# Editing a nanobody against an actinomycete flavin reductase

The starting design is a 118-residue nanobody whose three CDR loops sit across a helix and a neighbouring strand of an actinomycete flavin reductase.

Target sequence: MTTESLLPARPTVSDDAFRHAMARLPTGVAVVTAQGPGGPVGCTVNAVMSLSLRPPALLVSLAAASRTLEQILDSGSFAVSVLSWDARHLARQFATGTAAQRFDGVSWQPQHGVPVLTAASVAAVCDVSDTAHMFDHTLVAGTVTWTRADERTPTVLYGNGQYEVGR

Starting design: EVQLQESGGGLVQAGGSLRLSCAASGSNSVINQMGWYRQAPGKQREVVAVIGYSGSADYVDSVKGRFTISRDNAKNTVYLQMNSLKPEDTAVYYCNVKYYRRGLREEWGKGTLVTVSS

The two are predicted to dock like this:
């Protein structure tokens, strides 16, 4: 009775069909950061979820090969910096390049020892609570230990463009 | 919860080599740190080597240059290659892992005996 088997499932869509559909899902854009031994590391994400209120928790999804993920796992902490409209160029900067290139010309301050970008209109610092390997990503849940939000307008991603909220 | 299965201990003459293995199973959590500790008769358990998810390793001074820790993340397995063994290395060797599940968790193996004879 307890023999587990894989039941039949429908085939998945193509990569291109999926990319096309997801391009039409508007998201925020944030930078996930951690403190490494050689300095800050970070990467752009659009997969941040408010997970829980009790306790306050966020969920992020990072590629399994991500250097930012490695430092999150080694340090046990991370931050999420939601990019303001005026800082929208950082979305590409933190998606490409080496760790040093990503932080070139970028202002940040530590909070609980974790880098938080000053360009963040919303920021949170998290202690890692749980991890789960899923496909080519790792999900990281973190309990929120510090947060800030201000009046600056965030950036929305839609299609291949960036948009200011309320414009 | 994570379960640990150790192997590779035994009796070896001084100057010889052994390779310890420890496989972690029973959780979808990422294993953040894996390591080896040892306890000789009448002594406290001491760290031998630890290795982080990125592969960064640290060793106690007495084994540097003789022991190498490594991990295979696809198999959730940690190894300790022990070369140039000395009678002072005789101990029960314990596998240790750390991972995040409702906070940072730690699990220990049951231990495997290494005896180095002169």
């Amino acid at each position: 009775m307890t023999t587990e088997s894989l039941l039949p499932a429908r085939p998945t869509v193509s990569d291109d069909a999926f990319r096309h559909a997801m391009a039409r899902l508007p998201t925020g854009v944030a930078v996930v950061t951690a403190q490494g031994p050689g300095g800050p590391v970070g990467c752009t994400v659009n997969a941040v979820m408010s997970l829980s209120l009790r306790p306050p928790a966020l969920l992020v999804s990072l590629a399994a090969a991500s250097r930012t993920l490695e430092q999150i796992l080694d340090s046990g902490s991370f931050a999420v910096s939601v990019l303001s409209w005026d800082a929208r160029h950082l979305a590409r900067q933190f998606a490409t390049g080496t760790a040093a290139q990503r932080f070139d010309g970028v202002s940040w301050q530590p909070q609980h020892g974790v880098p938080v970008l000053t360009a963040a209109s919303v920021a949170a610092v998290c202690d890692v609570s749980d991890t789960a390997h899923m496909f080519d990503h790792t999900l990281v849940a973190g309990t929120v230990t510090w947060t800030r939000a201000d009046e600056r307008t965030p950036t929305v991603l839609y299609g291949n463009g960036q948009y200011e909220v309320g414009r | 919860e994570v379960q640990l299965q150790e192997s590779g201990g035994g009796l070896v003459q001084a100057g010889g080599s052994l390779r310890l293995s420890c496989a972690a199973s029973g959780s979808n959590s990422v294993i953040n740190q894996m390591g080896w500790y040892r306890q000789a008769p009448g002594k406290q358990r001491e760290v031998v080597a630890v290795i982080g998810y990125s592969g960064s390793a640290d060793y106690v001074d007495s084994v540097k240059g003789r022991f190498t820790i490594s991990r295979d993340n696809a198999k959730n397995t940690v190894y300790l290659q022990m070369n140039s063994l000395k009678p002072e290395d005789t101990a029960v060797y314990y596998c240790n892992v750390k991972y995040y599940r409702r906070g940072l968790r730690e699990e220990w193996g049951k231990g495997t005996l290494v005896t180095v004879s002169s």

Numbering runs sequentially along each chain, with no antibody scheme. In CDR2, the binder's Y53 and S54 face the target helix carrying E70, L73 and D74. CDR1 bridges helix and strand, from L73 to H133. In CDR3, Y100 lies between the two, while R102 and G103 make backbone hydrogen bonds with the strand at S129. All structures and outcomes here are computed, and none has been confirmed by experiment.

Each step edits the best design so far, called the parent sequence, and only improvements are carried forward. Edited positions belong to the binder, and the residues they contact belong to the target.

## Step 1: Y100I

In CDR3, Y100 rests against G76, V128 and D130. With Y100I in place, the binder is predicted to underperform the parent sequence. Isoleucine reaches only V128 and S129, and nearby R102 and G103 each lose a backbone bond to the strand. A broad ring probably seats this loop better than a short, branched side chain.

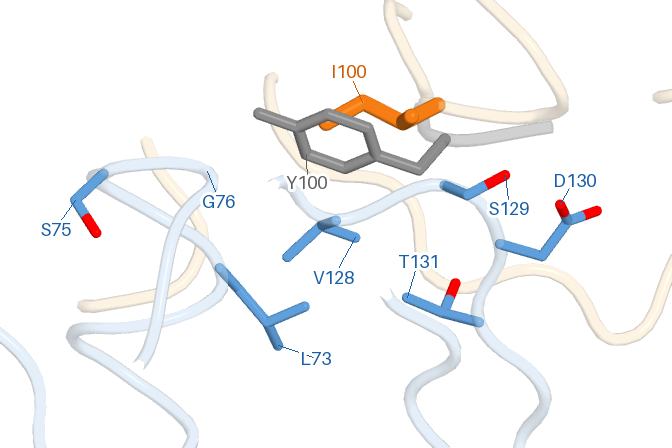
Y100I, with the old side chain gray, the new one orange and target residues, including G76, V128 and D130, blue. Each close-up shows one of several predicted models, with close polar atoms joined by dashes; the text goes by what most predictions agree on, which may be fewer bonds.

## Step 2: S29D+G103S

S29 in CDR1 only grazes T131, while G103 in CDR3 pairs its backbone with S129. The modelled effect of these edits is a looser hold on the target. D29 stays peripheral and S103 loses the pairing, which may cost more than a new salt bridge from R102 to the target's D130 repays.

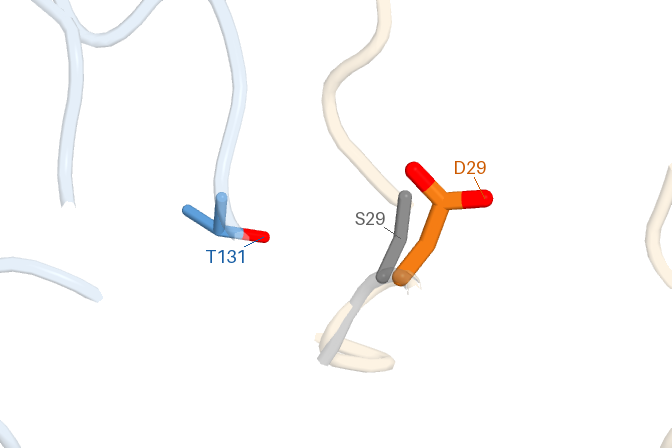
S29D beside the target's T131.

## Step 3: G52K

G52 in CDR2 hardly reaches D74 on the helix. G52K seems to help predicted binding and is carried forward. Lysine now lies against D74, plausibly filling empty space while bringing positive charge to an acidic patch.

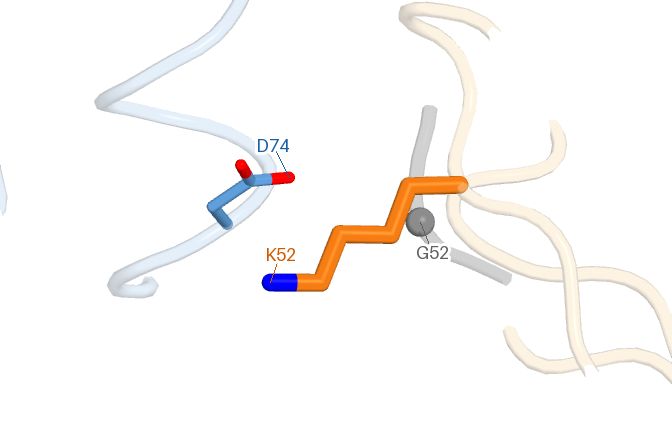
G52K beside the target's D74.

## Step 4: V30S+Y53T

V30 in CDR1 nestles among L73, T131, H133 and T138, and Y53 in CDR2 leans on L73 and H133. Computed binding after V30S+Y53T is weaker. S30 keeps only its backbone bond to T131, and T53 has no lasting contact. The binder's Y100 gains contacts with L73 and T131, apparently too little to offset shrinking both side chains.

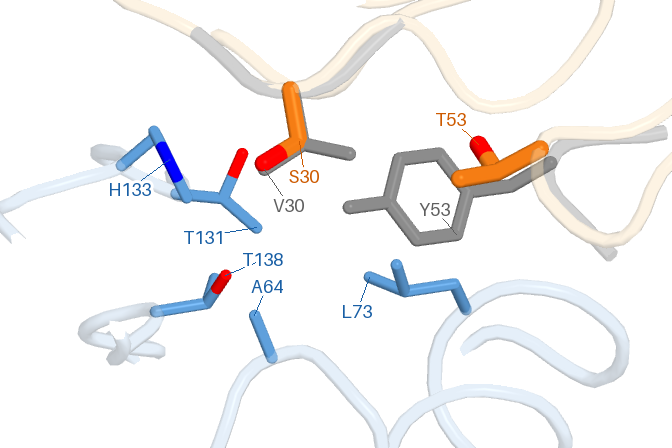
V30S+Y53T with the target's L73, T131, H133 and T138.

## Step 5: R101E+R102G

Both CDR3 arginines bond through their backbones to S129, and R102 also to D130. Carrying R101E+R102G, the binder forms a predicted interaction that matches that of the parent sequence, which stays. G102 preserves its backbone bonds, although E101 loses its own. Neither arginine side chain seems essential in this setting.

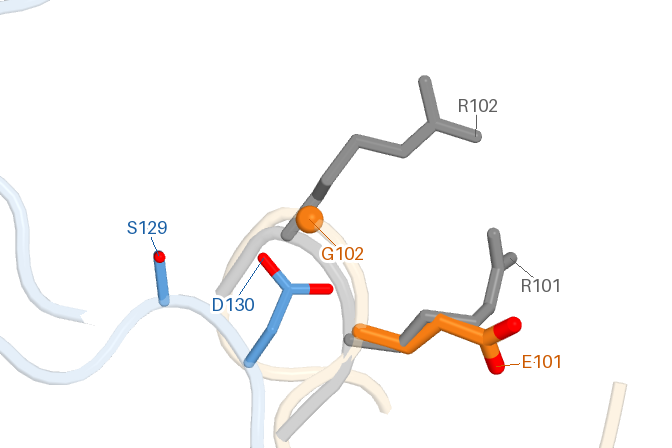
R101E+R102G alongside the target's S129 and D130.

## Step 6: S54G+R101D+R102Y

S54 in CDR2 touches E70, while R101 and R102 follow the strand. Swap in these edits and the binder is expected to bind much like the parent sequence. G54 nearly loses E70 and D101 sits close to the like-charged D130, yet the backbone bonds at 101 and 102 survive. Again, the main chain appears to do the work there.

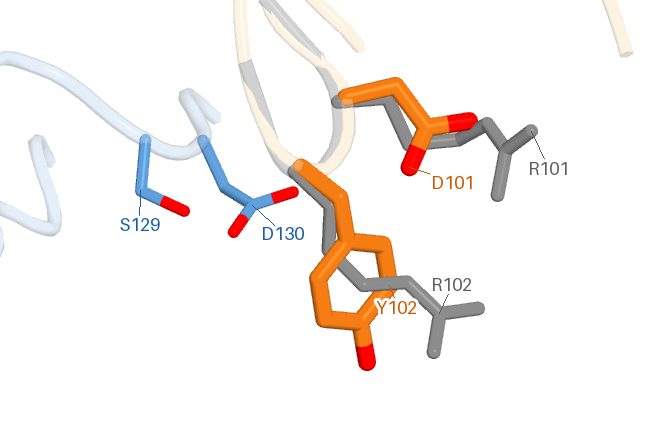
R101D+R102Y alongside the target's S129 and D130.

## Step 7: V30S+R101S

V30 sits among L73, T131, H133 and T138, and R101 pairs with the backbone of S129. With V30S+R101S in place, the binder is predicted to outbind the parent sequence, and both edits are kept.

S30 still touches L73 and T131 and adds hydrogen bonds to T131 and H133, so a small hydroxyl seems to suit this partly polar site. S101 keeps its pairing, and the binder's N32 and Y100 gain bonds to the helix backbone. Neither edit can take sole credit, but the result points to Y53T as the likelier liability in step 4.

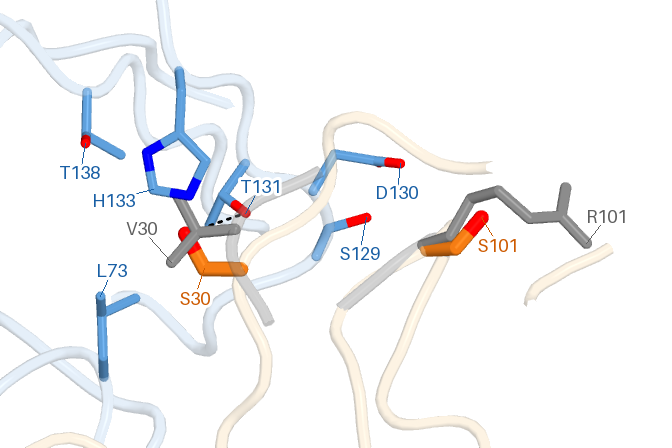
V30S+R101S with the target's L73, S129, T131 and H133.

## Step 8: S29T+N32L+G103A

In CDR1, S29 brushes T131 and N32 hydrogen-bonds to the backbone of L73 and D74; in CDR3, G103 pairs with S129. The modelled effect of editing all three is a far looser hold. T29 gains bonds to T131, but leucine has no polar group to replace the asparagine amide, and A103 loses its pairing. The binder's S30 also loosens on T131. Any of these losses could contribute.

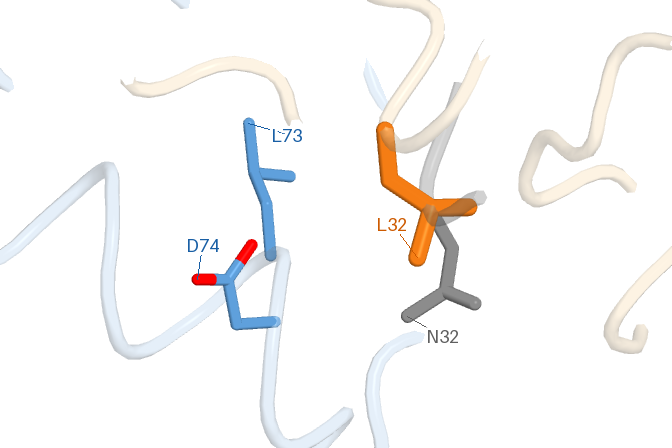
N32L beside the target's L73 and D74.

## Step 9: S30P+K52G+S101R

S30 bonds to T131 and H133, K52 engages D74, and S101 pairs with S129. This combination seems to hurt predicted binding badly. Proline fits against the site but, lacking both a hydroxyl and a backbone NH, makes none of serine's hydrogen bonds. G52 and R101 retain only glancing contact, so the large drop may reflect damage to all three loops.

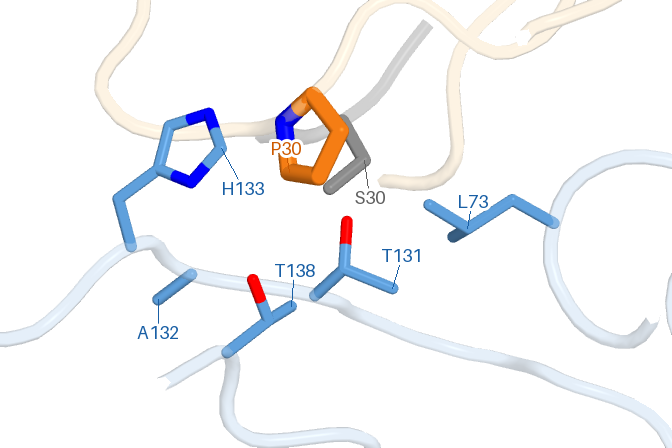
S30P among the target's L73, T131, H133 and T138.

## Step 10: Y53K+S54R

Y53 covers E70 and L73, and both it and S54 hydrogen-bond to D74. Computed binding after Y53K+S54R is much weaker. K53 leaves the helix, and R54 forms a salt bridge with E70 but also approaches the target's positive R67. The binder's K52 gains a salt bridge to D74 as well. These ion pairs seem a poor exchange for the ring contact and the lost hydrogen bonds.

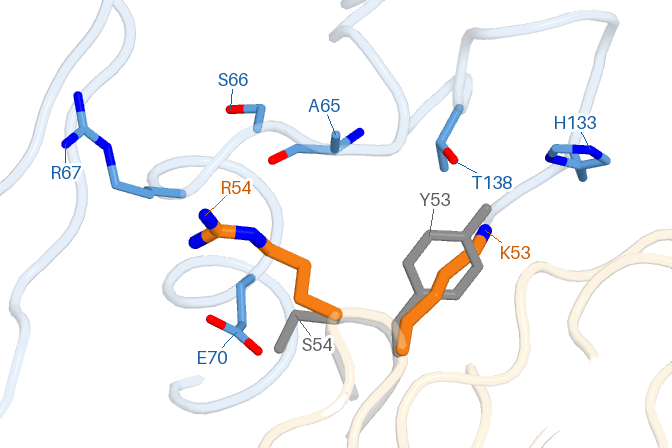
Y53K+S54R near the target's R67, E70 and H133, with the old binder laid onto the new pose.

## Step 11: S56R+Y100F+S101T

S56 in CDR2 has no stable contact. Y100 lies against L73, G76, V128 and T131 and bonds to the L73 backbone, while S101 pairs with S129. Carrying these edits, the binder forms a stronger predicted interaction than the parent sequence, and all three are kept.

R56 reaches P37 and forms a salt bridge with D74. F100 gives up the hydrogen bond but adds contact with D130, and T101 preserves the pairing. Adding a charge pair while Y53 and S54 stay in place is an attractive explanation, though no variant isolates it.

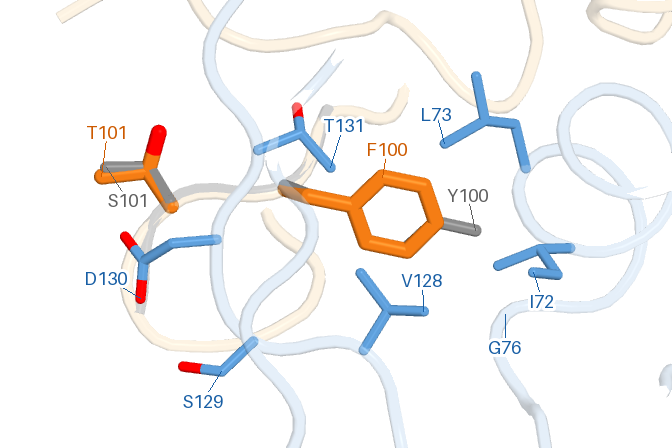
Y100F+S101T with the target's L73, G76 and V128 through T131.

## Step 12: S30V+N32A+F100Y

S30 bonds to T131, N32 bonds to the helix backbone, and F100 spans helix and strand. Swap in S30V+N32A+F100Y and the binder ends up predicted to bind about like the parent sequence, which is retained. A32 loses its bonds and Y100 lets go of L73 and G76. New contacts with the target's H133, from the V30 side chain and the N28 backbone, may compensate.

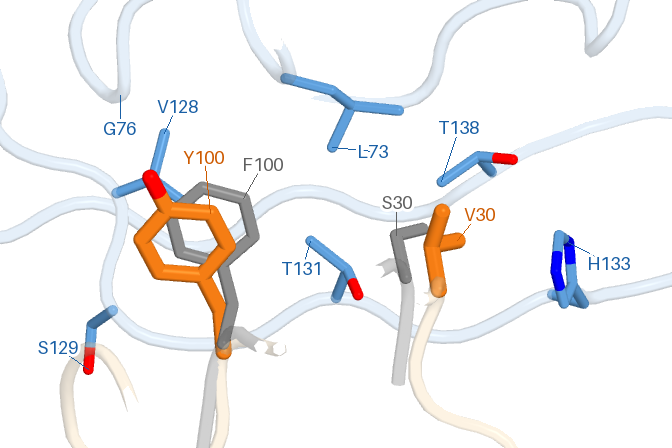
S30V+F100Y with the target's L73, V128, T131 and H133.

## Step 13: S30V+F100Y+R102G

S30 and F100 both touch L73 and T131, and the R102 backbone bonds to S129 and D130. With these edits in place, the binder is predicted to fall far short of the parent sequence. V30 lacks serine's side-chain bond, Y100 loses L73 and N32 loses its bond to D74, but G102 keeps its backbone bonds. Each edit appeared earlier in a neutral combination, and the contacts do not explain so large a drop.

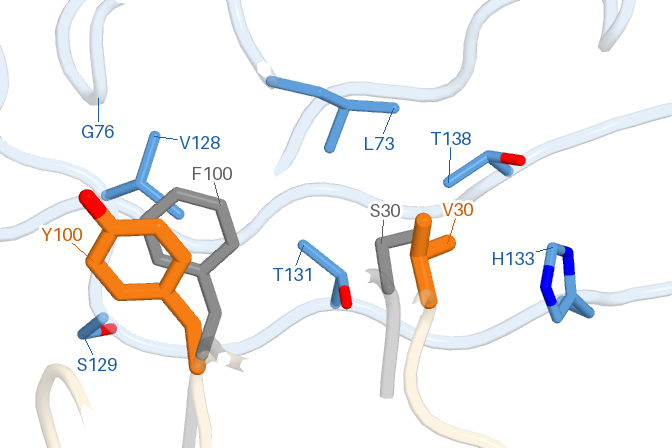
S30V+F100Y with the target's L73, G76, S129 and T131.

## Step 14: G103Q

G103 pairs backbone to backbone with S129. On its own, G103Q seems to hurt predicted binding severely. The pairing disappears, and the binder's F100 and S54 lose D130 and E70, respectively. Serine and alanine variants lost the same bond, suggesting that the loop needs glycine's small size or conformational freedom here.

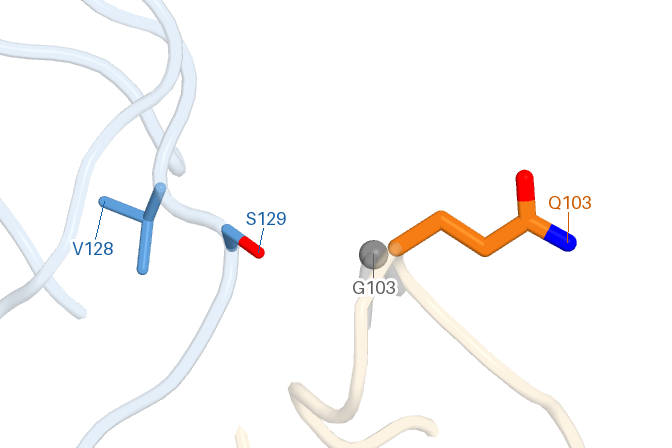
G103Q beside the target's V128 and S129.

## Step 15: T101D+G103S

T101 and G103 both bond to the S129 backbone. Modelled binding after T101D+G103S is much weaker. Both bonds vanish, D101 sits near the negative D130, and the binder's K52 loses D74. Aspartate kept its pairing in step 6 despite the same repulsion, so losing glycine is the likelier main cause.

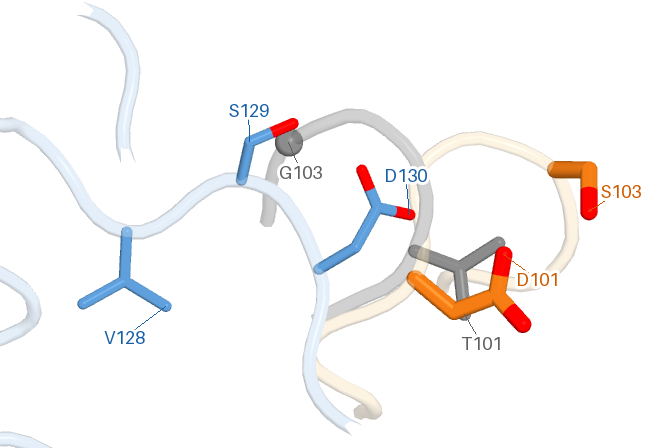
T101D+G103S alongside the target's V128, S129 and D130.

## The final design and what the target wants

The best design comes from step 11 and is predicted to bind far better than the start, from which it differs by V30S+G52K+S56R+Y100F+R101T.

Final design: EVQLQESGGGLVQAGGSLRLSCAASGSNSSINQMGWYRQAPGKQREVVAVIKYSGRADYVDSVKGRFTISRDNAKNTVYLQMNSLKPEDTAVYYCNVKYFTRGLREEWGKGTLVTVSS

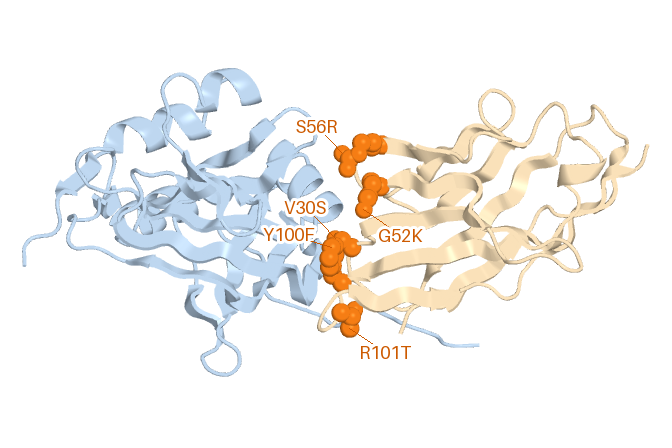
The final complex, with the target pale blue, the binder pale orange and side chains that differ from the start as orange spheres.

Along the target's strand, the predictions favor backbone pairing between S129 and binder positions 101 to 103, with glycine at 103. Side chains at 101 and 102 can vary, depending on the accompanying edits. Position 100 appears to want an aromatic ring between helix and strand. At 30, the best design has a serine bonding to T131, though valine also fits.

On the helix, the predictions favor keeping the binder's Y53 over E70 and L73, a small residue at 54, and positive side chains at 52 and 56 directed toward D74. Asparagine at 32 bonds to the helix backbone, although alanine is tolerated in one combination.

They argue most clearly against replacing G103 or putting isoleucine at 100. Proline at 30, leucine at 32, loss of the ring at 53 and arginine at 54 also look best avoided, though each is seen only alongside other edits.